Side-chain changes in a minibinder against a Helicobacter dihydroneopterin aldolase/epimerase

The target was a dihydroneopterin aldolase/epimerase domain-containing protein from Helicobacter.

Target sequence: MPQSYEIVLENLSTQVIIGTLPSERERAQRVRIEAYICYERDGEAFLDYAQVRESIITHLQQARYYLLEEACDGVVAMLCARFPLITKLTLTLKKPDIFQDCCVGIRKSYP

Starting binder sequence: SPSPSERRVFEGLVRYMREATEEGSVSALRAFYRAVAVTFAEFPEEAREARRLFERLLPELLERLAQ

Every structure and outcome below came from computer prediction, with nothing measured in a laboratory.

1. The starting design was the first baseline, the best design so far. L13F and A28P changed its Leu13, which rested on target Ala77 and Ala81 from helix 1, and its Ala28, which grazed target Asp73 from helix 2. The mutant was predicted to bind far worse and was discarded. It had no reliable pose, but the ring may have crowded the two alanines, or proline may have disturbed the helix.

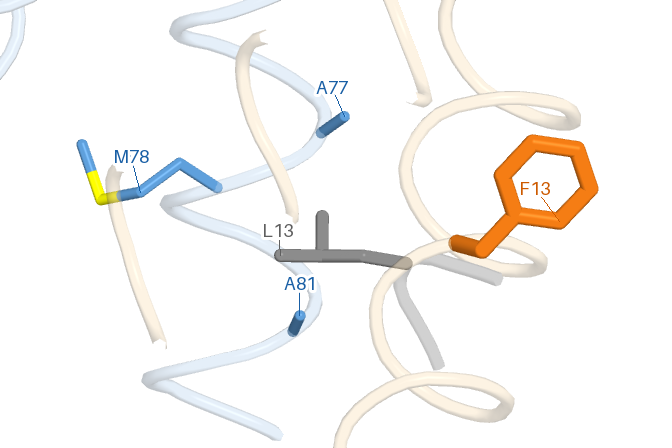
L13F near target Ala77, Met78 and Ala81, with the old side chain gray, the new one orange and target residues blue. Throughout, dashed lines are the polar contacts of just the one model drawn; the discussion ignores those that don't recur across predictions.

2. Y16V and V38L altered both helices. Binder Tyr16 lay against target Ala77, and binder Val38 against target His59, Gln62 and Ala63. The pair was predicted to be very harmful, so the baseline stood. Without a dependable pose the cause was uncertain: valine has less reach than tyrosine, while leucine may have overfilled the space at 38.

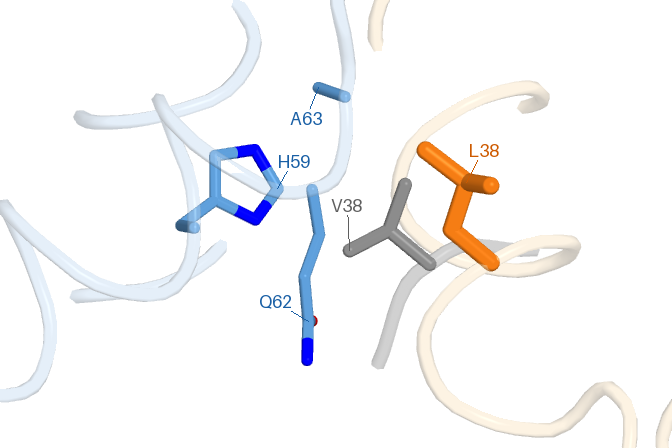
V38L beside target His59, Gln62 and Ala63.

3. G12A and S27G replaced binder Gly12, which had no steady target contact in helix 1, and Ser27, which brushed target Glu70 from helix 2. This mutant was predicted to bind far better and became the baseline. Ala12 now packed on target Ala81 and Gly27 grazed target Asp73, although binder Arg34 stopped packing on target Ala63. The added methyl group plausibly filled a gap and steadied the helix, but neither change was tested alone.

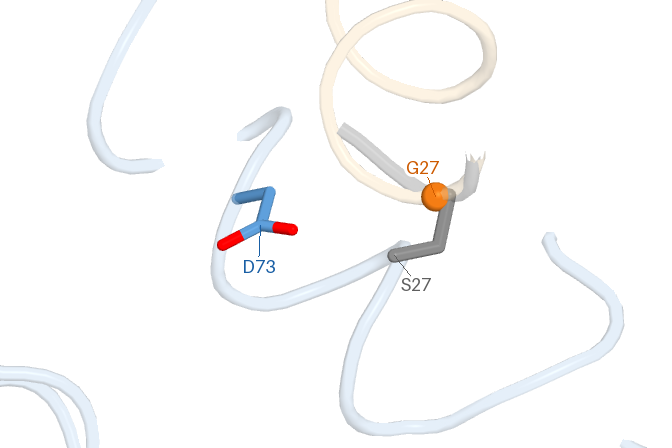
S27G near target Asp73.

4. L13K and R34Q came next. Binder Leu13 covered target Ala77 and Ala81, while Arg34, in helix 2, hydrogen-bonded to the backbone of target Ala63 and leaned on the target's loop residue Tyr65. Binding was predicted to be much worse, and the changes were dropped. No trustworthy pose emerged. Lysine would bring charge to a nonpolar patch, and the shorter glutamine might not preserve arginine's contacts.

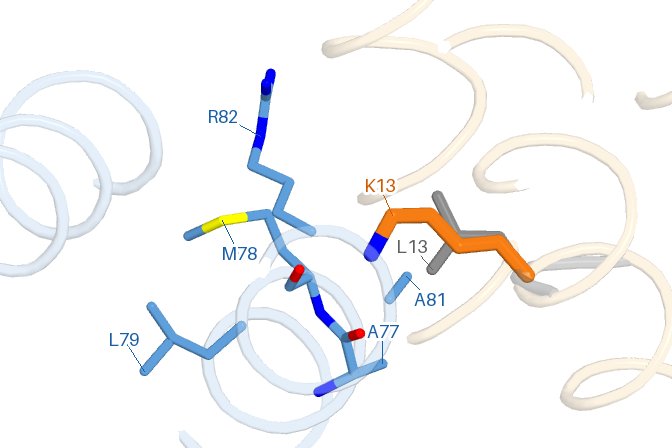
L13K near target Ala77, Met78, Ala81 and Arg82.

5. L13F, Y16I and A31R changed three binder contacts: Leu13 with target Ala77 and Ala81, Tyr16 with target Ala77 and Cys80, and Ala31, in helix 2, with target Glu70 and Asp73. The set was predicted to be strongly harmful and was rejected. Its placement was unresolved. Arginine might seem suited to two acidic neighbors, but a site occupied by alanine may have lacked room for it.

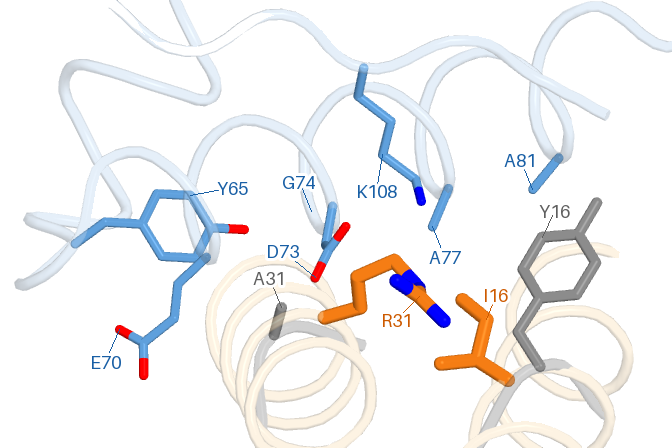
A31R and Y16I near target Glu70, Asp73, Ala77 and Ala81.

6. A28F, R30Y and A31I enlarged or reshaped three side chains in binder helix 2. Ala28 skimmed target Asp73, Arg30 formed a salt bridge with target Glu70, and Ala31 sat against both acids. Predicted binding fell sharply, leaving the baseline in place. No convincing pose was found; trading a complementary charge for bulky, largely nonpolar groups probably suited this acidic surface poorly.

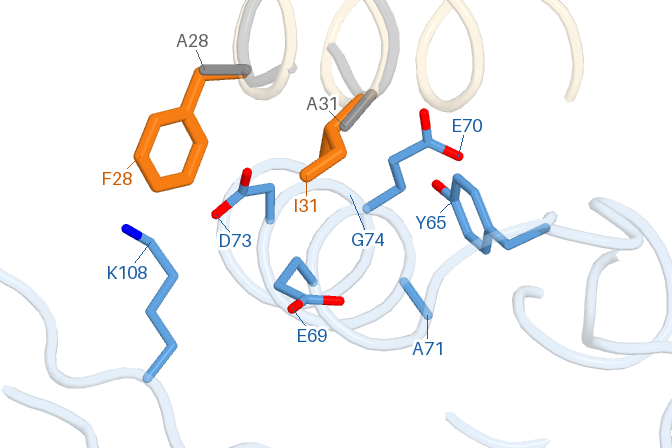
A31I and A28F near target Tyr65, Glu70, Asp73 and Gly74.

7. Y16R and R30N replaced the binder's ring on target Ala77 and Cys80 and its salt bridge partner for target Glu70. The mutant was predicted to bind far worse and was set aside. The modelled complex was too uncertain to read. Arginine may have been a poor cover for nonpolar residues, and neutral asparagine could not form the salt bridge.

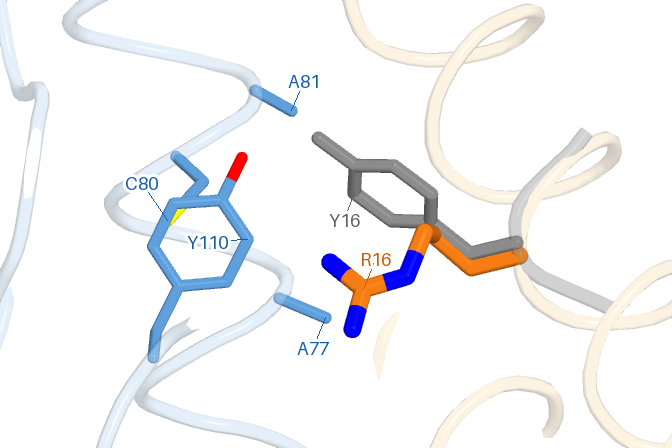
Y16R near target Ala77, Cys80 and Ala81.

8. F32L, R34M and A35L all lay in binder helix 2. Phe32 packed on target Asp73 and Ala77, Arg34 engaged target Ala63 and Tyr65, and Ala35 faced target Gly74. Together they were predicted to be very harmful and were not kept. No pose was credible. Alanine against glycine lets helices approach closely, so Leu35 may have wedged them apart, though the ring and the hydrogen-bonding group were also gone.

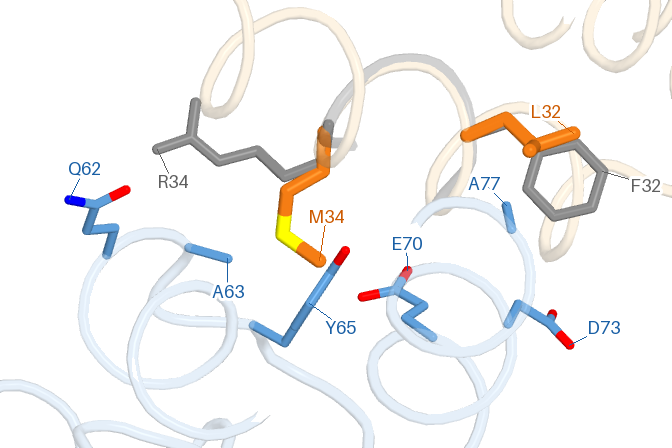
R34M and F32L near target Ala63, Tyr65, Asp73 and Ala77.

9. V9D and Y16M changed binder helix 1, where Val9 touched target Ala81 and Arg82, and Tyr16 touched target Ala77 and Cys80. The result was predicted to bind much worse, and the baseline held. Contacts could not be assigned reliably. Aspartate could in principle pair with Arg82, but it would sacrifice nonpolar packing, while flexible methionine might not replace a flat ring.

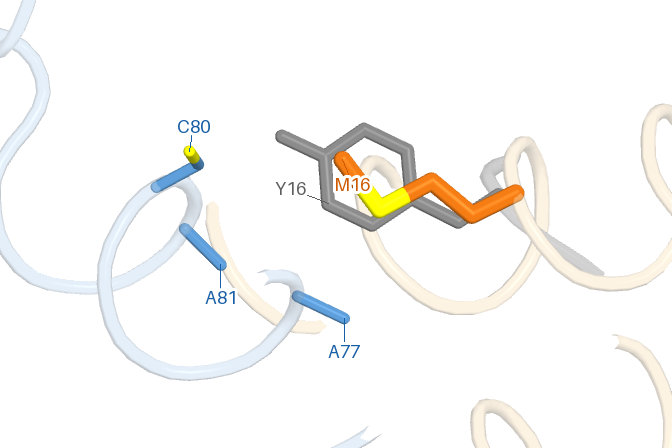
Y16M near target Ala77, Cys80 and Ala81.

10. R30Y and F32L were now paired, replacing binder Arg30, salt-bridged to target Glu70, and Phe32, which spanned target Asp73 and Ala77. This combination was predicted to bind far worse and was discarded. Tyr30 merely packed on Glu70, and Leu32 retained Ala77 but lost Asp73. Either weakened contact could have contributed.

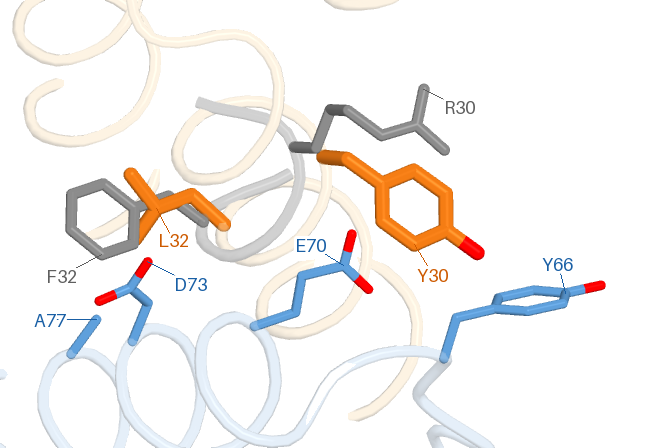
F32L and R30Y near target Glu70, Asp73 and Ala77.

11. Y16W and V38E replaced binder Tyr16, on target Ala77 and Cys80, and Val38, on target His59, Gln62 and Ala63. The changes were predicted to be highly harmful and were abandoned. With no settled pose, the explanation remained tentative: tryptophan may have been the wrong shape, or glutamate may have been costly to bury.

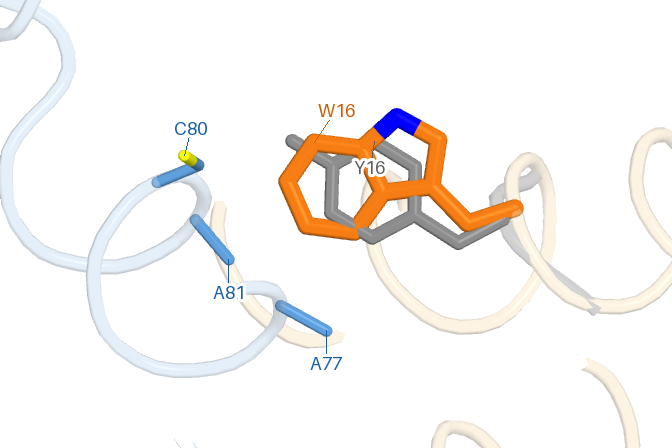
Y16W near target Ala77, Cys80 and Ala81.

12. T21S and F32Y changed binder Thr21, in helix 1 without steady target contact, and Phe32, on target Asp73 and Ala77. The mutant was predicted to bind better and became the new baseline. Ser21 stayed clear of the target, Tyr32 kept both contacts, and binder Arg34 regained its packing on target Ala63. Tyrosine preserved the ring while adding a hydroxyl that may suit a partly polar site, but the contacts did not establish which change mattered.

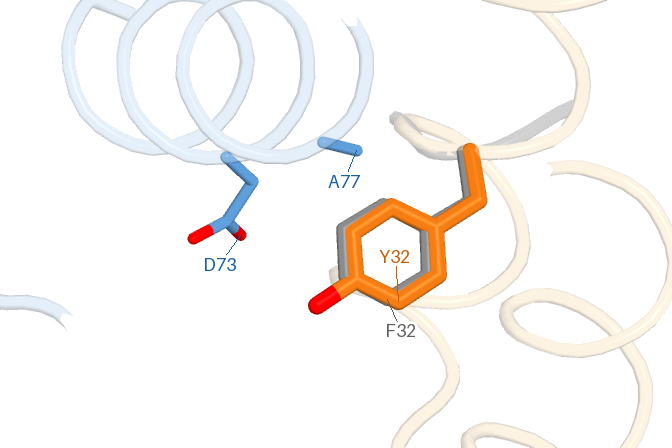
F32Y beside target Asp73 and Ala77.

13. A31M and V38E lengthened binder Ala31, against target Glu70 and Asp73, and Val38, against target His59, Gln62 and Ala63. The mutant was predicted to bind far worse, so neither change was retained. It could not be placed with confidence. Both sites may have favored a compact, uncharged side chain.

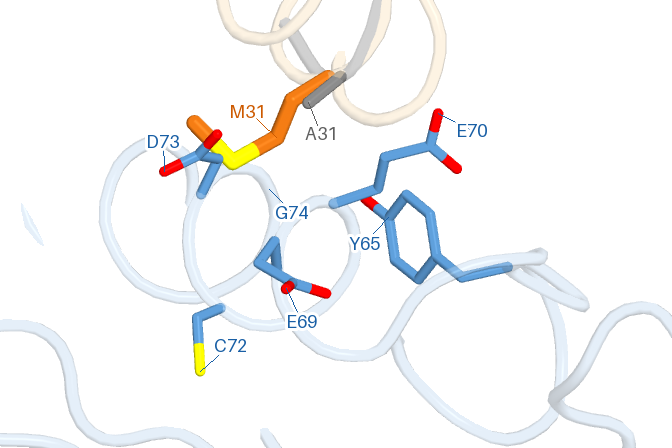
A31M near target Tyr65, Glu70, Asp73 and Gly74.

14. L13K and Y32W approached target Ala77 from both binder helices; Leu13 also touched target Ala81, and Tyr32 target Asp73. The pair was predicted to be strongly harmful and was rejected. No dependable pose resulted. Lysine again offered charge to a nonpolar site, so the larger ring could not be judged separately.

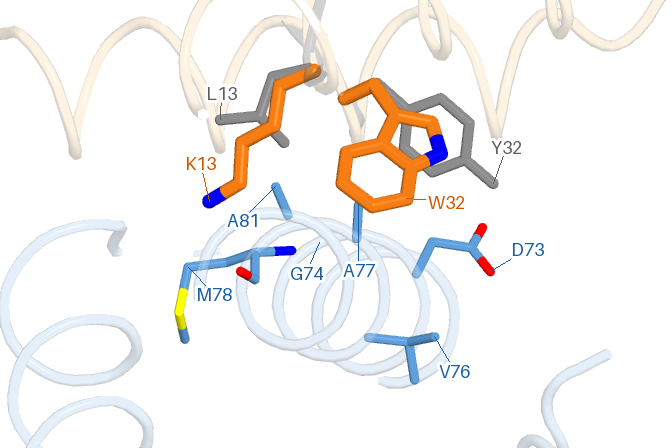
Y32W and L13K near target Asp73, Ala77 and Ala81.

15. L13I and V38Y replaced binder Leu13, on target Ala77 and Ala81, and Val38, on target His59, Gln62 and Ala63. A large loss of binding was predicted, and the baseline remained. The pose was again doubtful. Tyrosine may have been too bulky, as suspected of other replacements at 38, and isoleucine's different branching may also have mattered.

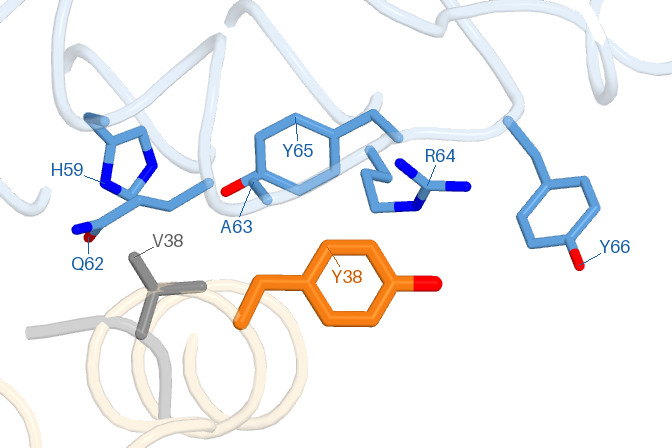
V38Y near target His59, Gln62, Ala63 and Tyr65.

16. R8K, V36A and L62E changed one residue in each binder helix, none with steady target contact. They were predicted to be helpful, and the mutant became the baseline. The new residues made no steady target contact either, so the interface did not explain the gain. An indirect effect on the binder's fold was possible.

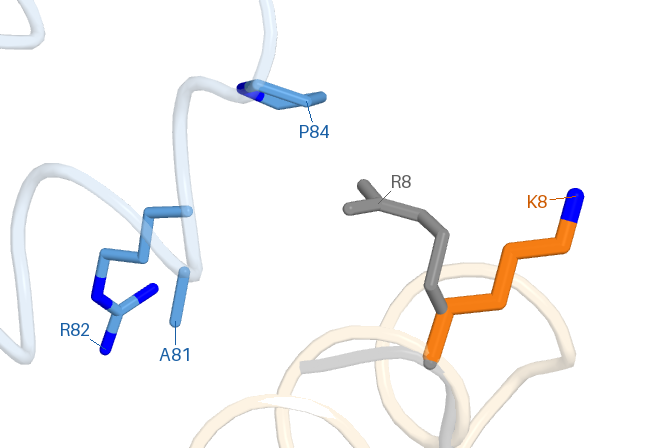
R8K near target Ala81, Arg82 and Pro84.

17. A31G and R34H shortened binder Ala31, packed on target Glu70 and Asp73, and Arg34, which packed on target Ala63 and Tyr65 and hydrogen-bonded to the Ala63 backbone. The mutant was predicted to bind far worse and was not adopted. Gly31 only grazed target Tyr65, Glu70, Asp73 and Gly74. His34 kept the hydrogen bond and the Tyr65 contact but lost the packing on Ala63. Looser packing, or glycine's weakening of the helix, was a plausible cause.

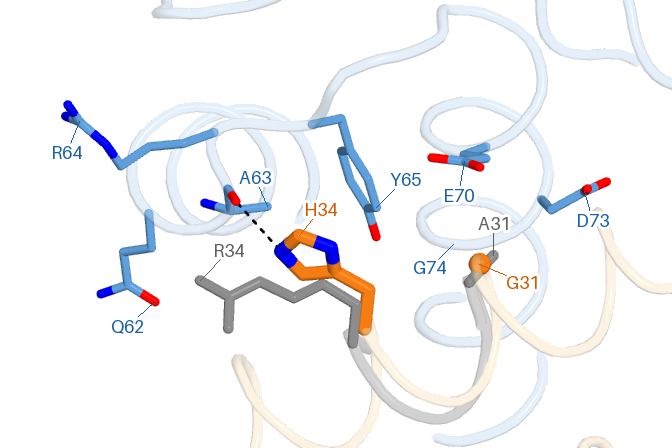
R34H and A31G near target Ala63, Tyr65, Glu70 and Asp73.

The best design was mutant 16, carrying R8K, G12A, T21S, S27G, F32Y, V36A and L62E. It had a confidently modelled interface and was predicted to bind far better than the starting design.

Final binder sequence: SPSPSERKVFEALVRYMREASEEGSVGALRAYYRAAAVTFAEFPEEAREARRLFERLLPELEERLAQ

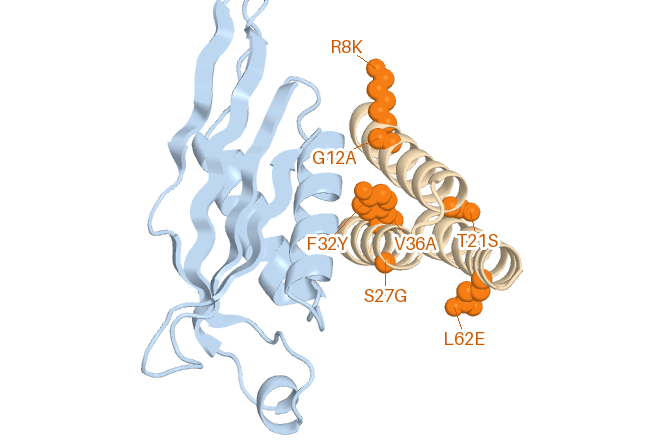
The final complex, with the target pale blue, the binder pale orange and side chains that differ from the start as orange spheres.

The predictions favored a close fit of two binder helices against a target surface rich in small residues, although changes always came in groups and single-position preferences remained inferences. In helix 1, nonpolar Val9, Ala12 and Leu13 gathered around target Ala81, while the Tyr16 ring covered target Ala77, Cys80 and Ala81. In helix 2, the favored residues were alanine at 31 against target Glu70 and Asp73, alanine at 35 against target Gly74, and compact valine at 38 against target His59, Gln62 and Ala63. Position 32 suited a single aromatic ring, tyrosine in the best design, and Arg34 supplied both packing and a hydrogen bond to the target backbone. Mutants lacking Arg30 fared poorly, but its salt bridge was not among the final contacts.

The predictions disfavored charge at binder positions 9, 13, 16 and 38, added bulk at 31, 35 and 38, and glycine at 31. Even conservative replacements of Leu13 and Tyr16 appeared only in mutants predicted to bind far worse. The predicted gains came with modest changes that left the main packing in place.